The target is a DUF4291 domain-containing protein.

Target sequence: MPLLTEPYKEQVAVWPKQGRHVLAQFDNDTVVVYQAYSPAIGRYAAEHGVFGGDFSYTRMSWVKPNFLWMMYRSGWGTKENQEVTLALRVRRMFFDTLLAAAVPSSWDREQFETREEWSRAVGRSAVRLQWDPDHHPSGAKLDRRAIQLGLRGGVLEAFGRRELVEVIDLSDFVAEQRERLKSAGVRAIETPRERVYRPADPATATRLGLDEDVPQPLQPRDEPEGLGGA

Starting minibinder: MKPLNNDEYDEMRTLQFDGQAFLALLEANPGMKITEKDRELFRRVRKFLAEKFGVPKKKIPKGYTKESATELFELFAKYVKEAKKLQ

Predicted structure:
């Protein structure tokens, strides 16, 4: 199934301007997440539809549902050992399981009364969560937050071996849009179509601190509680 | 120190976060037992310091005591901070 793309300028016009949101491409059955790897790892995954070869299942692996955050991290595929950008279509129910299991990378006082409770939750979960700034295509930081999920253990095994519906090598698309960005600017590029994703269980959305999709004029200052950077 | 690739950066982040969680648990429970899972974390941090940050082995805290672990993670945190400035 091909990855849907739209002009960046049309998408950004309807995205929330601030707060904690999961921007992703999704349908009823799947959610797309991104990773960037060396050719050895990335091409293996694109060829076989699963991770293997030089990929390590014994270390935590991080995924990003947000394309532009992946582009910021990889330098649009120009950084060494991040030349291959993968769009990883995962089963939607599995993605919701990741969100439900995620434990913040730093102590979150709203979710955990004590650092000890947080640390014990870290030890019991195979999924970590980090909120980072979202990025403009130029790399400039935005007020919107973007999510990253760290997967390990049995969850990483399930992700890399069983839960991938499709693995798409986006490297040529990334290179083409990088050149358009350089030659014609942000108004000329297309990016994967992304909308605000919400997990099916509202309790998950509340625990993650996801903000409301609709901007509210004349509201008090937004106070998103950062989970800390790394 | 050179910039980290994606795998190295992800490993650095994971070790930083796990180390912070370990120190938080140790602070709350000074008498806790150091497990084999904890020792594996210490070995991974020491390896990262030596191989990716270029820290001489003689400057990397050794052993599996709580004191050595605290020293180790504090040293690692300093190098993580410097590495982020270079990225």
């Amino acid at each position: 199934m091909p990855l849907l793309t739209e002009p960046y300028k049309e998408q950004v016009a309807v995205w929330p301007k601030q707060g904690r949101h999961v921007l992703a491409q999704f349908d009823n059955d799947t959610v797309v997440v991104y990773q960037a790897y060396s050719p050895a790892i990335g091409r293996y995954a694109a060829e076989h539809g699963v991770f293997g070869g030089d990929f390590s299942y014994t270390r935590m692996s991080w995924v990003k549902p947000n394309f532009l955050w992946m582009m910021y991290r990889s330098g649009w595929g120009t950084k060494e050992n991040q030349e291959v950008t993968l769009a990883l279509r995962v089963r939607r129910m599995f993605f919701d399981t990741l969100l439900a299991a995620a434990v913040p990378s730093s102590w979150d006082r709203e979710q955990f009364e004590t650092r000890e409770e947080w640390s014990r939750a870290v030890g019991r979960s195979a999924v970590r969560l980090q909120w980072d700034p979202d990025h403009h295509p130029s790399g400039a930081k935005l007020d919107r937050r973007a999510i990253q999920l760290g997967l390990r253990g049995g969850v990483l095994e399930a992700f890399g071996r069983r839960e991938l519906v499709e693995v798409i090598d986006l490297s040529d698309f990334v290179a083409e849009q990088r050149e358009r960005l350089k030659s014609a600017g942000v108004r000329a590029i297309e990016t994967p179509r992304e909308r605000v994703y919400r997990p099916a269980d509202p309790a998950t959305a509340t625990r993650l601190g996801l903000d409301e999709d609709v901007p509210q004029p004349l509201q008090p200052r937004d106070e998103p509680e950062g989970l800390g950077g790394a | 120190m050179k910039p980290l690739n994606n795998d190295e950066y992800d490993e650095m982040r994971t070790l930083q976060f796990d180390g912070q969680a370990f120190l938080a648990l140790l602070e709350a429970n000074p008498g806790m037992k150091i497990t084999e899972k904890d020792r594996e974390l210490f070995r991974r941090v020491r390896k990262f310091l030596a191989e990716k940050f270029g820290v001489p082995k003689k400057k990397i805290p050794k052993g599996y005591t709580k004191e050595s672990a605290t020293e180790l993670f504090e040293l690692f945190a300093k190098y993580v901070k410097e590495a982020k400035k270079l990225q």

All structures and binding effects described here are computed predictions, not experimental measurements.

The first mutant changes the binder from N to D at position 5, N to L at position 6 and A to I at position 24, and is predicted to bind far worse. In the parent, N5 lies against target N81, N6 hydrogen-bonds to the target's A36 backbone, and A24 nestles against target R115 and W118. The mutant has no reliable placement. Leucine cannot make a side-chain hydrogen bond, though any of the three mutations could be responsible.

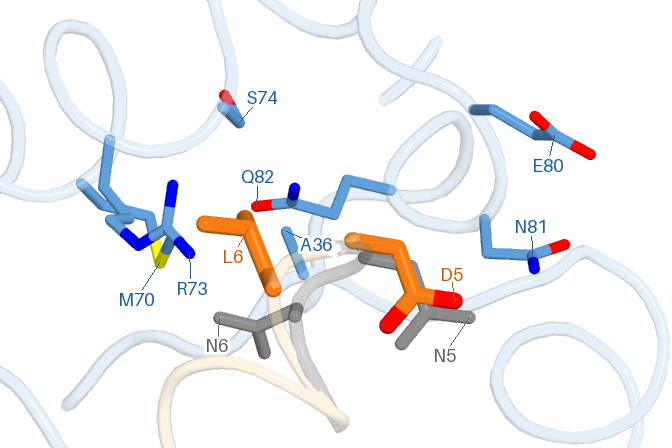
N to L at position 6 and N to D at position 5, overlaid on the parent's pose near target A36, N81 and Q82, with old side chains gray, new ones orange and target residues blue. These views use one predicted model apiece and draw its polar contacts as dashes; the text counts only contacts that most of the models share.

With T to S at position 14, predicted affinity falls sharply. T14 rests on target M60 and hydrogen-bonds to W62. Serine keeps the hydroxyl, yet the binder no longer docks convincingly, which suggests that threonine's methyl group supplies packing or orients that bond.

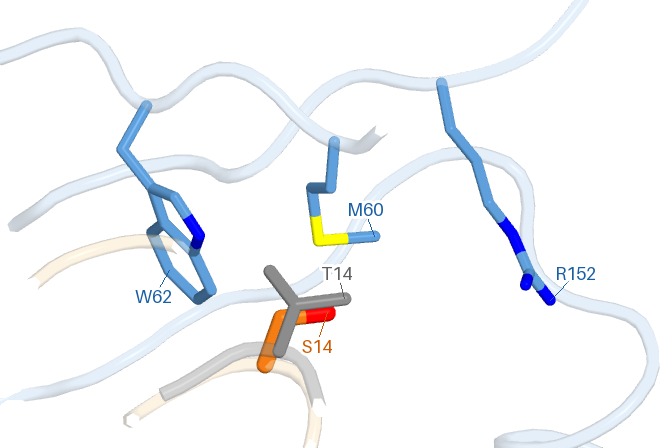
T to S at position 14, beside target M60, W62 and R152.

Combining L to Q at position 4, D to Y at position 7 and R to E at position 44 makes predicted binding much worse. L4 has no persistent contact, D7 lies against target Y37, and R44 grazes target R59. With no dependable pose for the mutant, the cause stays open.

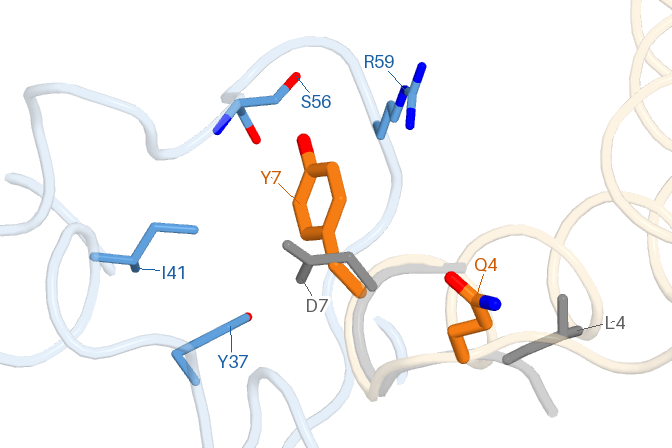
D to Y at position 7 and L to Q at position 4, near target Y37, I41 and R59.

Changing N to E at position 6 lowers predicted affinity. The glutamate forms a salt bridge with target K64 and hydrogen bonds with Q82, and binder D10 also pairs with K64. However, the bond to the target's A36 backbone disappears. The short amide seems to suit this spot better than a longer, charged group.

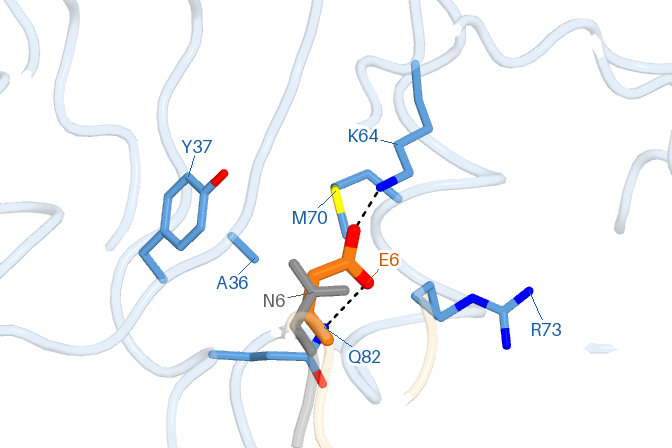
N to E at position 6, among target A36, K64 and Q82.

A mutant with L to Q at position 4, T to V at position 14 and F to L at position 17 is predicted to bind far worse. No clear pose emerges. Valine lacks the hydroxyl that bonds to target W62, and leucine lacks the ring that meets target W62 and S105, so both losses may contribute.

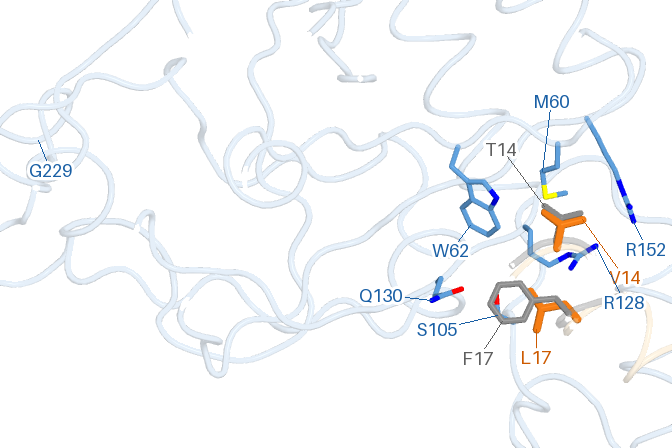
F to L at position 17 and T to V at position 14, by target M60, W62 and S105.

Predicted affinity drops steeply with E to A at position 11, Q to E at position 16 and A to I at position 21. E11 touches target R59, Q16 has no regular partner, and A21 fits against target W118, S119 and V122. Isoleucine may crowd that patch, but the mutant's placement is too uncertain to tell.

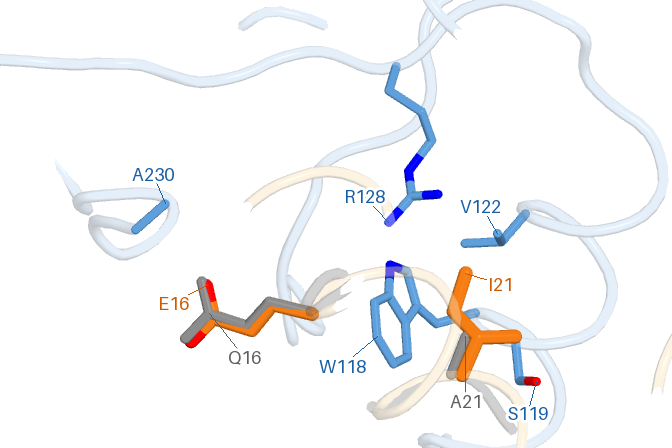
A to I at position 21 and Q to E at position 16, overlaid on the parent's pose near target W118, S119 and V122.

Together, R to Q at position 13, T to E at position 14 and F to R at position 17 give far worse predicted binding. R13 ordinarily pairs with target D132 and bonds to Q148. The mutant, which cannot be placed reliably, removes that charge and adds others facing target M60 and W62, a surface that probably prefers nonpolar partners.

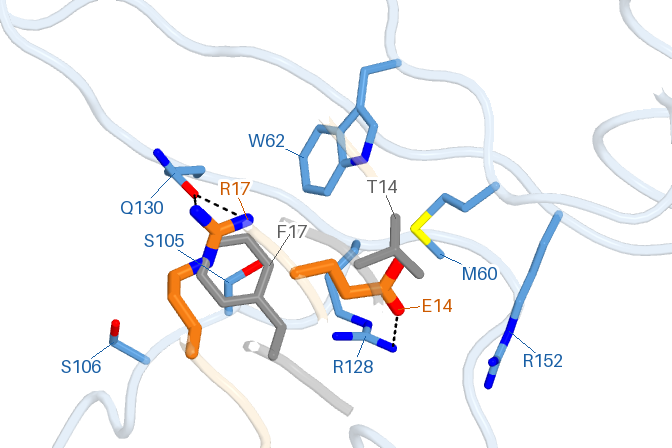
F to R at position 17 and T to E at position 14, near target M60, W62 and R128.

The mutant with L to F at position 4, N to E at position 5 and D to W at position 10 is predicted to bind far better, and becomes the parent. Where D10 touched only target W62, W10 also reaches Q148 and A230, plausibly burying more surface. E5 adds a hydrogen bond to target S38, and the backbones of binder P3 and F4 bond to target N81. This comparison alone cannot divide the credit.

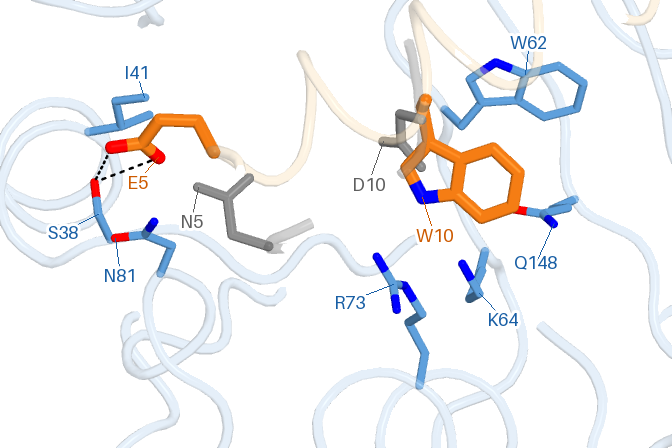
D to W at position 10 and N to E at position 5, with target S38, W62, N81 and Q148.

With E to N at position 11, predicted affinity rises, and the mutation is carried forward. Both side chains lie against target R59. Elsewhere, binder E5 gains a bond to the target's S38 backbone, while binder D7 loses touch with R59. These small shifts do not clearly explain the gain.

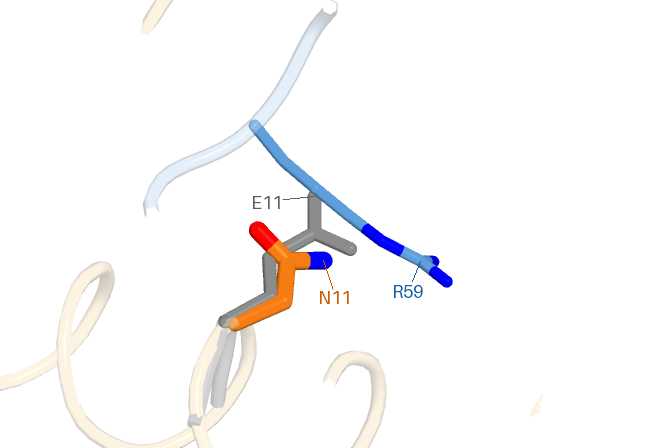
E to N at position 11, beside target R59.

Mutating E to D at position 5, N to S at position 11 and T to I at position 14 greatly lowers predicted affinity. No trustworthy pose remains. The shorter side chains may fail to reach target S38 and R59, and isoleucine cannot reproduce threonine's hydrogen bond to target W62.

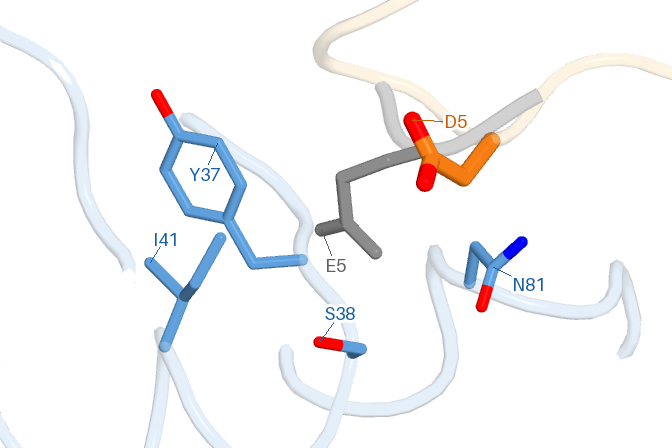
E to D at position 5, overlaid on the parent's pose near target S38 and I41.

The mutant with D to N at position 7 is predicted to bind worse. D7 hydrogen-bonds to target Y37 and S61, whereas asparagine merely rests against Y37. Binder P3 and F4 also lose their bonds to target N81. A carboxylate is probably the better acceptor for the two hydroxyls.

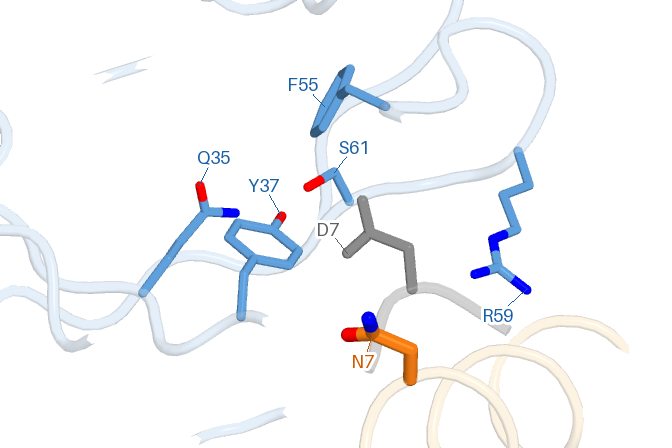
D to N at position 7, near target Y37, R59 and S61.

Changing A to T at position 21 sends predicted affinity far down. Alanine sits against target W118, S119 and V122, with its backbone bonded to S119, and the mutant finds no convincing fit. As with the earlier isoleucine, a branched side chain may be too bulky where the helices approach so closely.

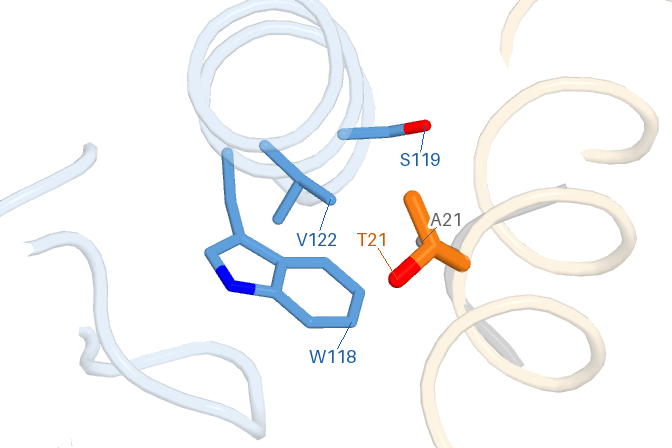
A to T at position 21, overlaid on the parent's pose against target W118, S119 and V122.

Reverting W to D at position 10 makes predicted binding much worse. Aspartate still touches target W62 but misses Q148, and binder P3 comes away from target E80. Since F4 and E5 remain, this isolates the tryptophan as a major contributor, presumably through its broad ring.

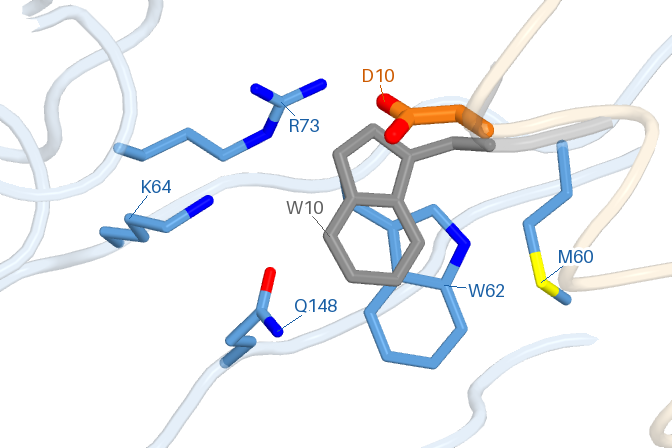
W to D at position 10, near target W62, K64 and Q148.

With E to Y at position 5, A to R at position 24 and K to T at position 37, predicted affinity falls a long way. In the parent, E5 bonds to target S38, A24 meets target R115 and W118, and K37 bonds to the target's G123 backbone. Arginine could be repelled by R115, but without a credible pose that is conjecture.

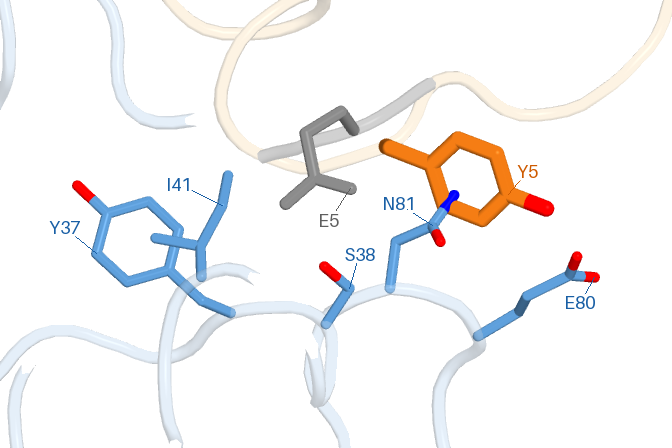
E to Y at position 5, overlaid on the parent's pose near target S38, I41 and N81.

A mutant carrying Y to H at position 9, D to R at position 18 and R to Q at position 44 is predicted to bind far worse. Its placement is unresolved. D18 forms salt bridges with target R128 and R152, making charge reversal a likely culprit, although Y9's contact with target R73 and R44's bond to the target's T58 backbone are also at stake.

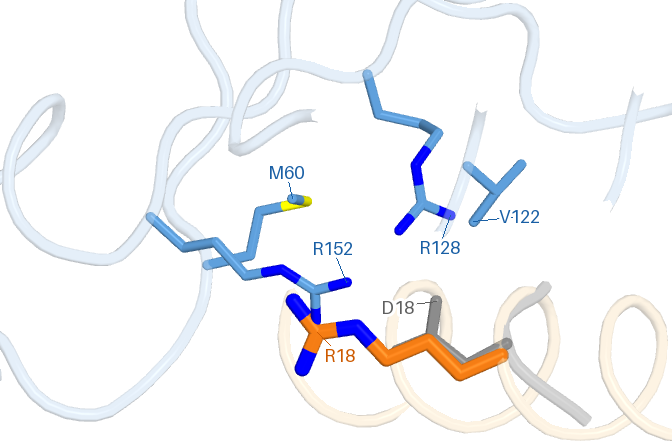
D to R at position 18, overlaid on the parent's pose beside target R128 and R152.

Predicted binding is much worse with E to D at position 8, R to W at position 13 and K to A at position 37. The binder adopts a different pose, losing E8's salt bridge to target R59 and K37's bond to target G123. R13 only brushes target Q130 in this parent, while W13 lies on the target's M1, P2 and L4, perhaps favoring a competing arrangement.

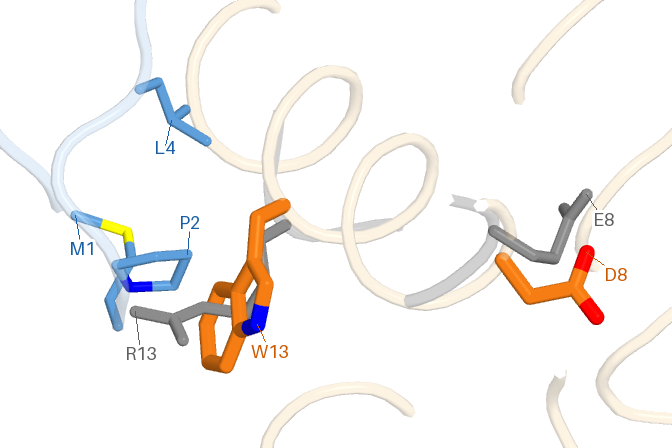
R to W at position 13 and E to D at position 8, with the parent overlaid on the new pose near target M1, P2 and L4.

Changing E to Q at position 8 lowers predicted affinity sharply. The salt bridge with target R59 dwindles to a glancing contact, and binder N6 loses its bond to target A36. Glutamine is almost the same size as glutamate, so the charge appears to be what matters.

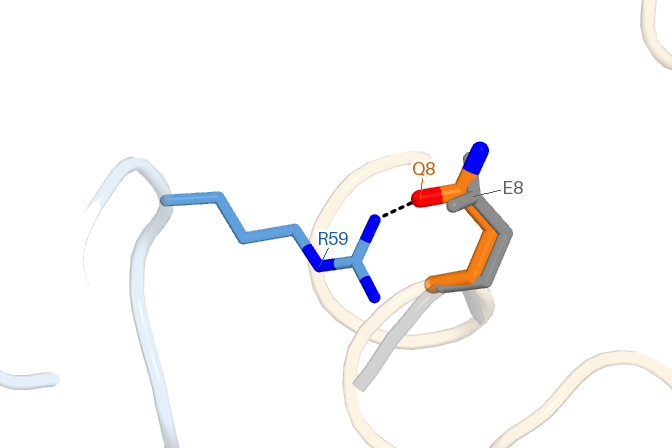
E to Q at position 8, beside target R59.

The combination of E to N at position 5, N to Q at position 6 and F to Y at position 17 is predicted to bind far worse. Y17 keeps its packing and adds a bond to target Q130, and Q6 bonds to target Q82. But the hydrogen bonds to target S38, A36, R73 and N81 are lost, suggesting that the binder's N-terminal segment has loosened.

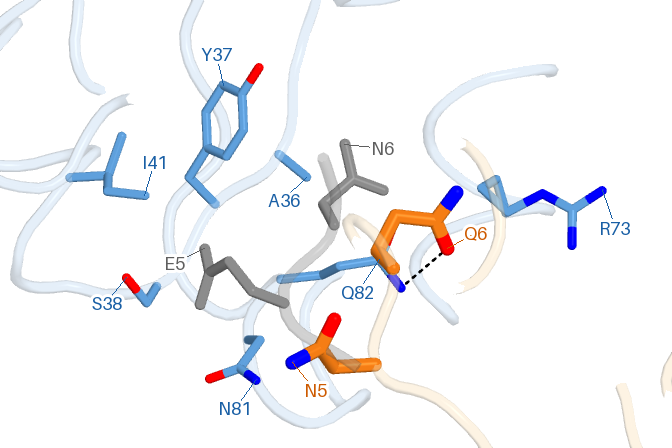
N to Q at position 6 and E to N at position 5, among target A36, S38, R73, N81 and Q82.

The best design carries L to F at position 4, N to E at position 5, D to W at position 10 and E to N at position 11. It is predicted to bind far better than the start, with a confidently modelled interface.

Final sequence: MKPFENDEYWNMRTLQFDGQAFLALLEANPGMKITEKDRELFRRVRKFLAEKFGVPKKKIPKGYTKESATELFELFAKYVKEAKKLQ

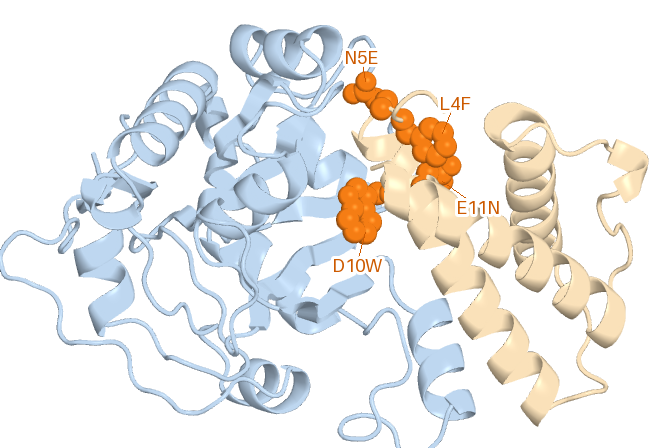
The final complex, with the target pale blue, the binder pale orange and the side chains that differ from the start as orange spheres.

Against this target, the predictions favor a binder that works mainly through its first helix and the preceding loop. The N-terminal end needs precise polar partners: backbone bonds to target N81, E5 for target S38, the short amide of N6 for target A36, and carboxylates at positions 7 and 8 for target Y37, S61 and R59. Asparagine is preferred to glutamate at position 11.

Farther along, the models favor a large aromatic at position 10 and threonine at position 14, gathered with F17 around target W62. An acid at position 18 complements target R128 and R152, and position 21 should stay small, as perhaps should 24. The evidence for positions 5, 17, 18 and 24 comes only from combined mutations. The clearest things to avoid are neutralizing D7 or E8, trading W10 for a small acid, trimming T14, enlarging A21, and giving up N6's bond to the target backbone for new side-chain contacts.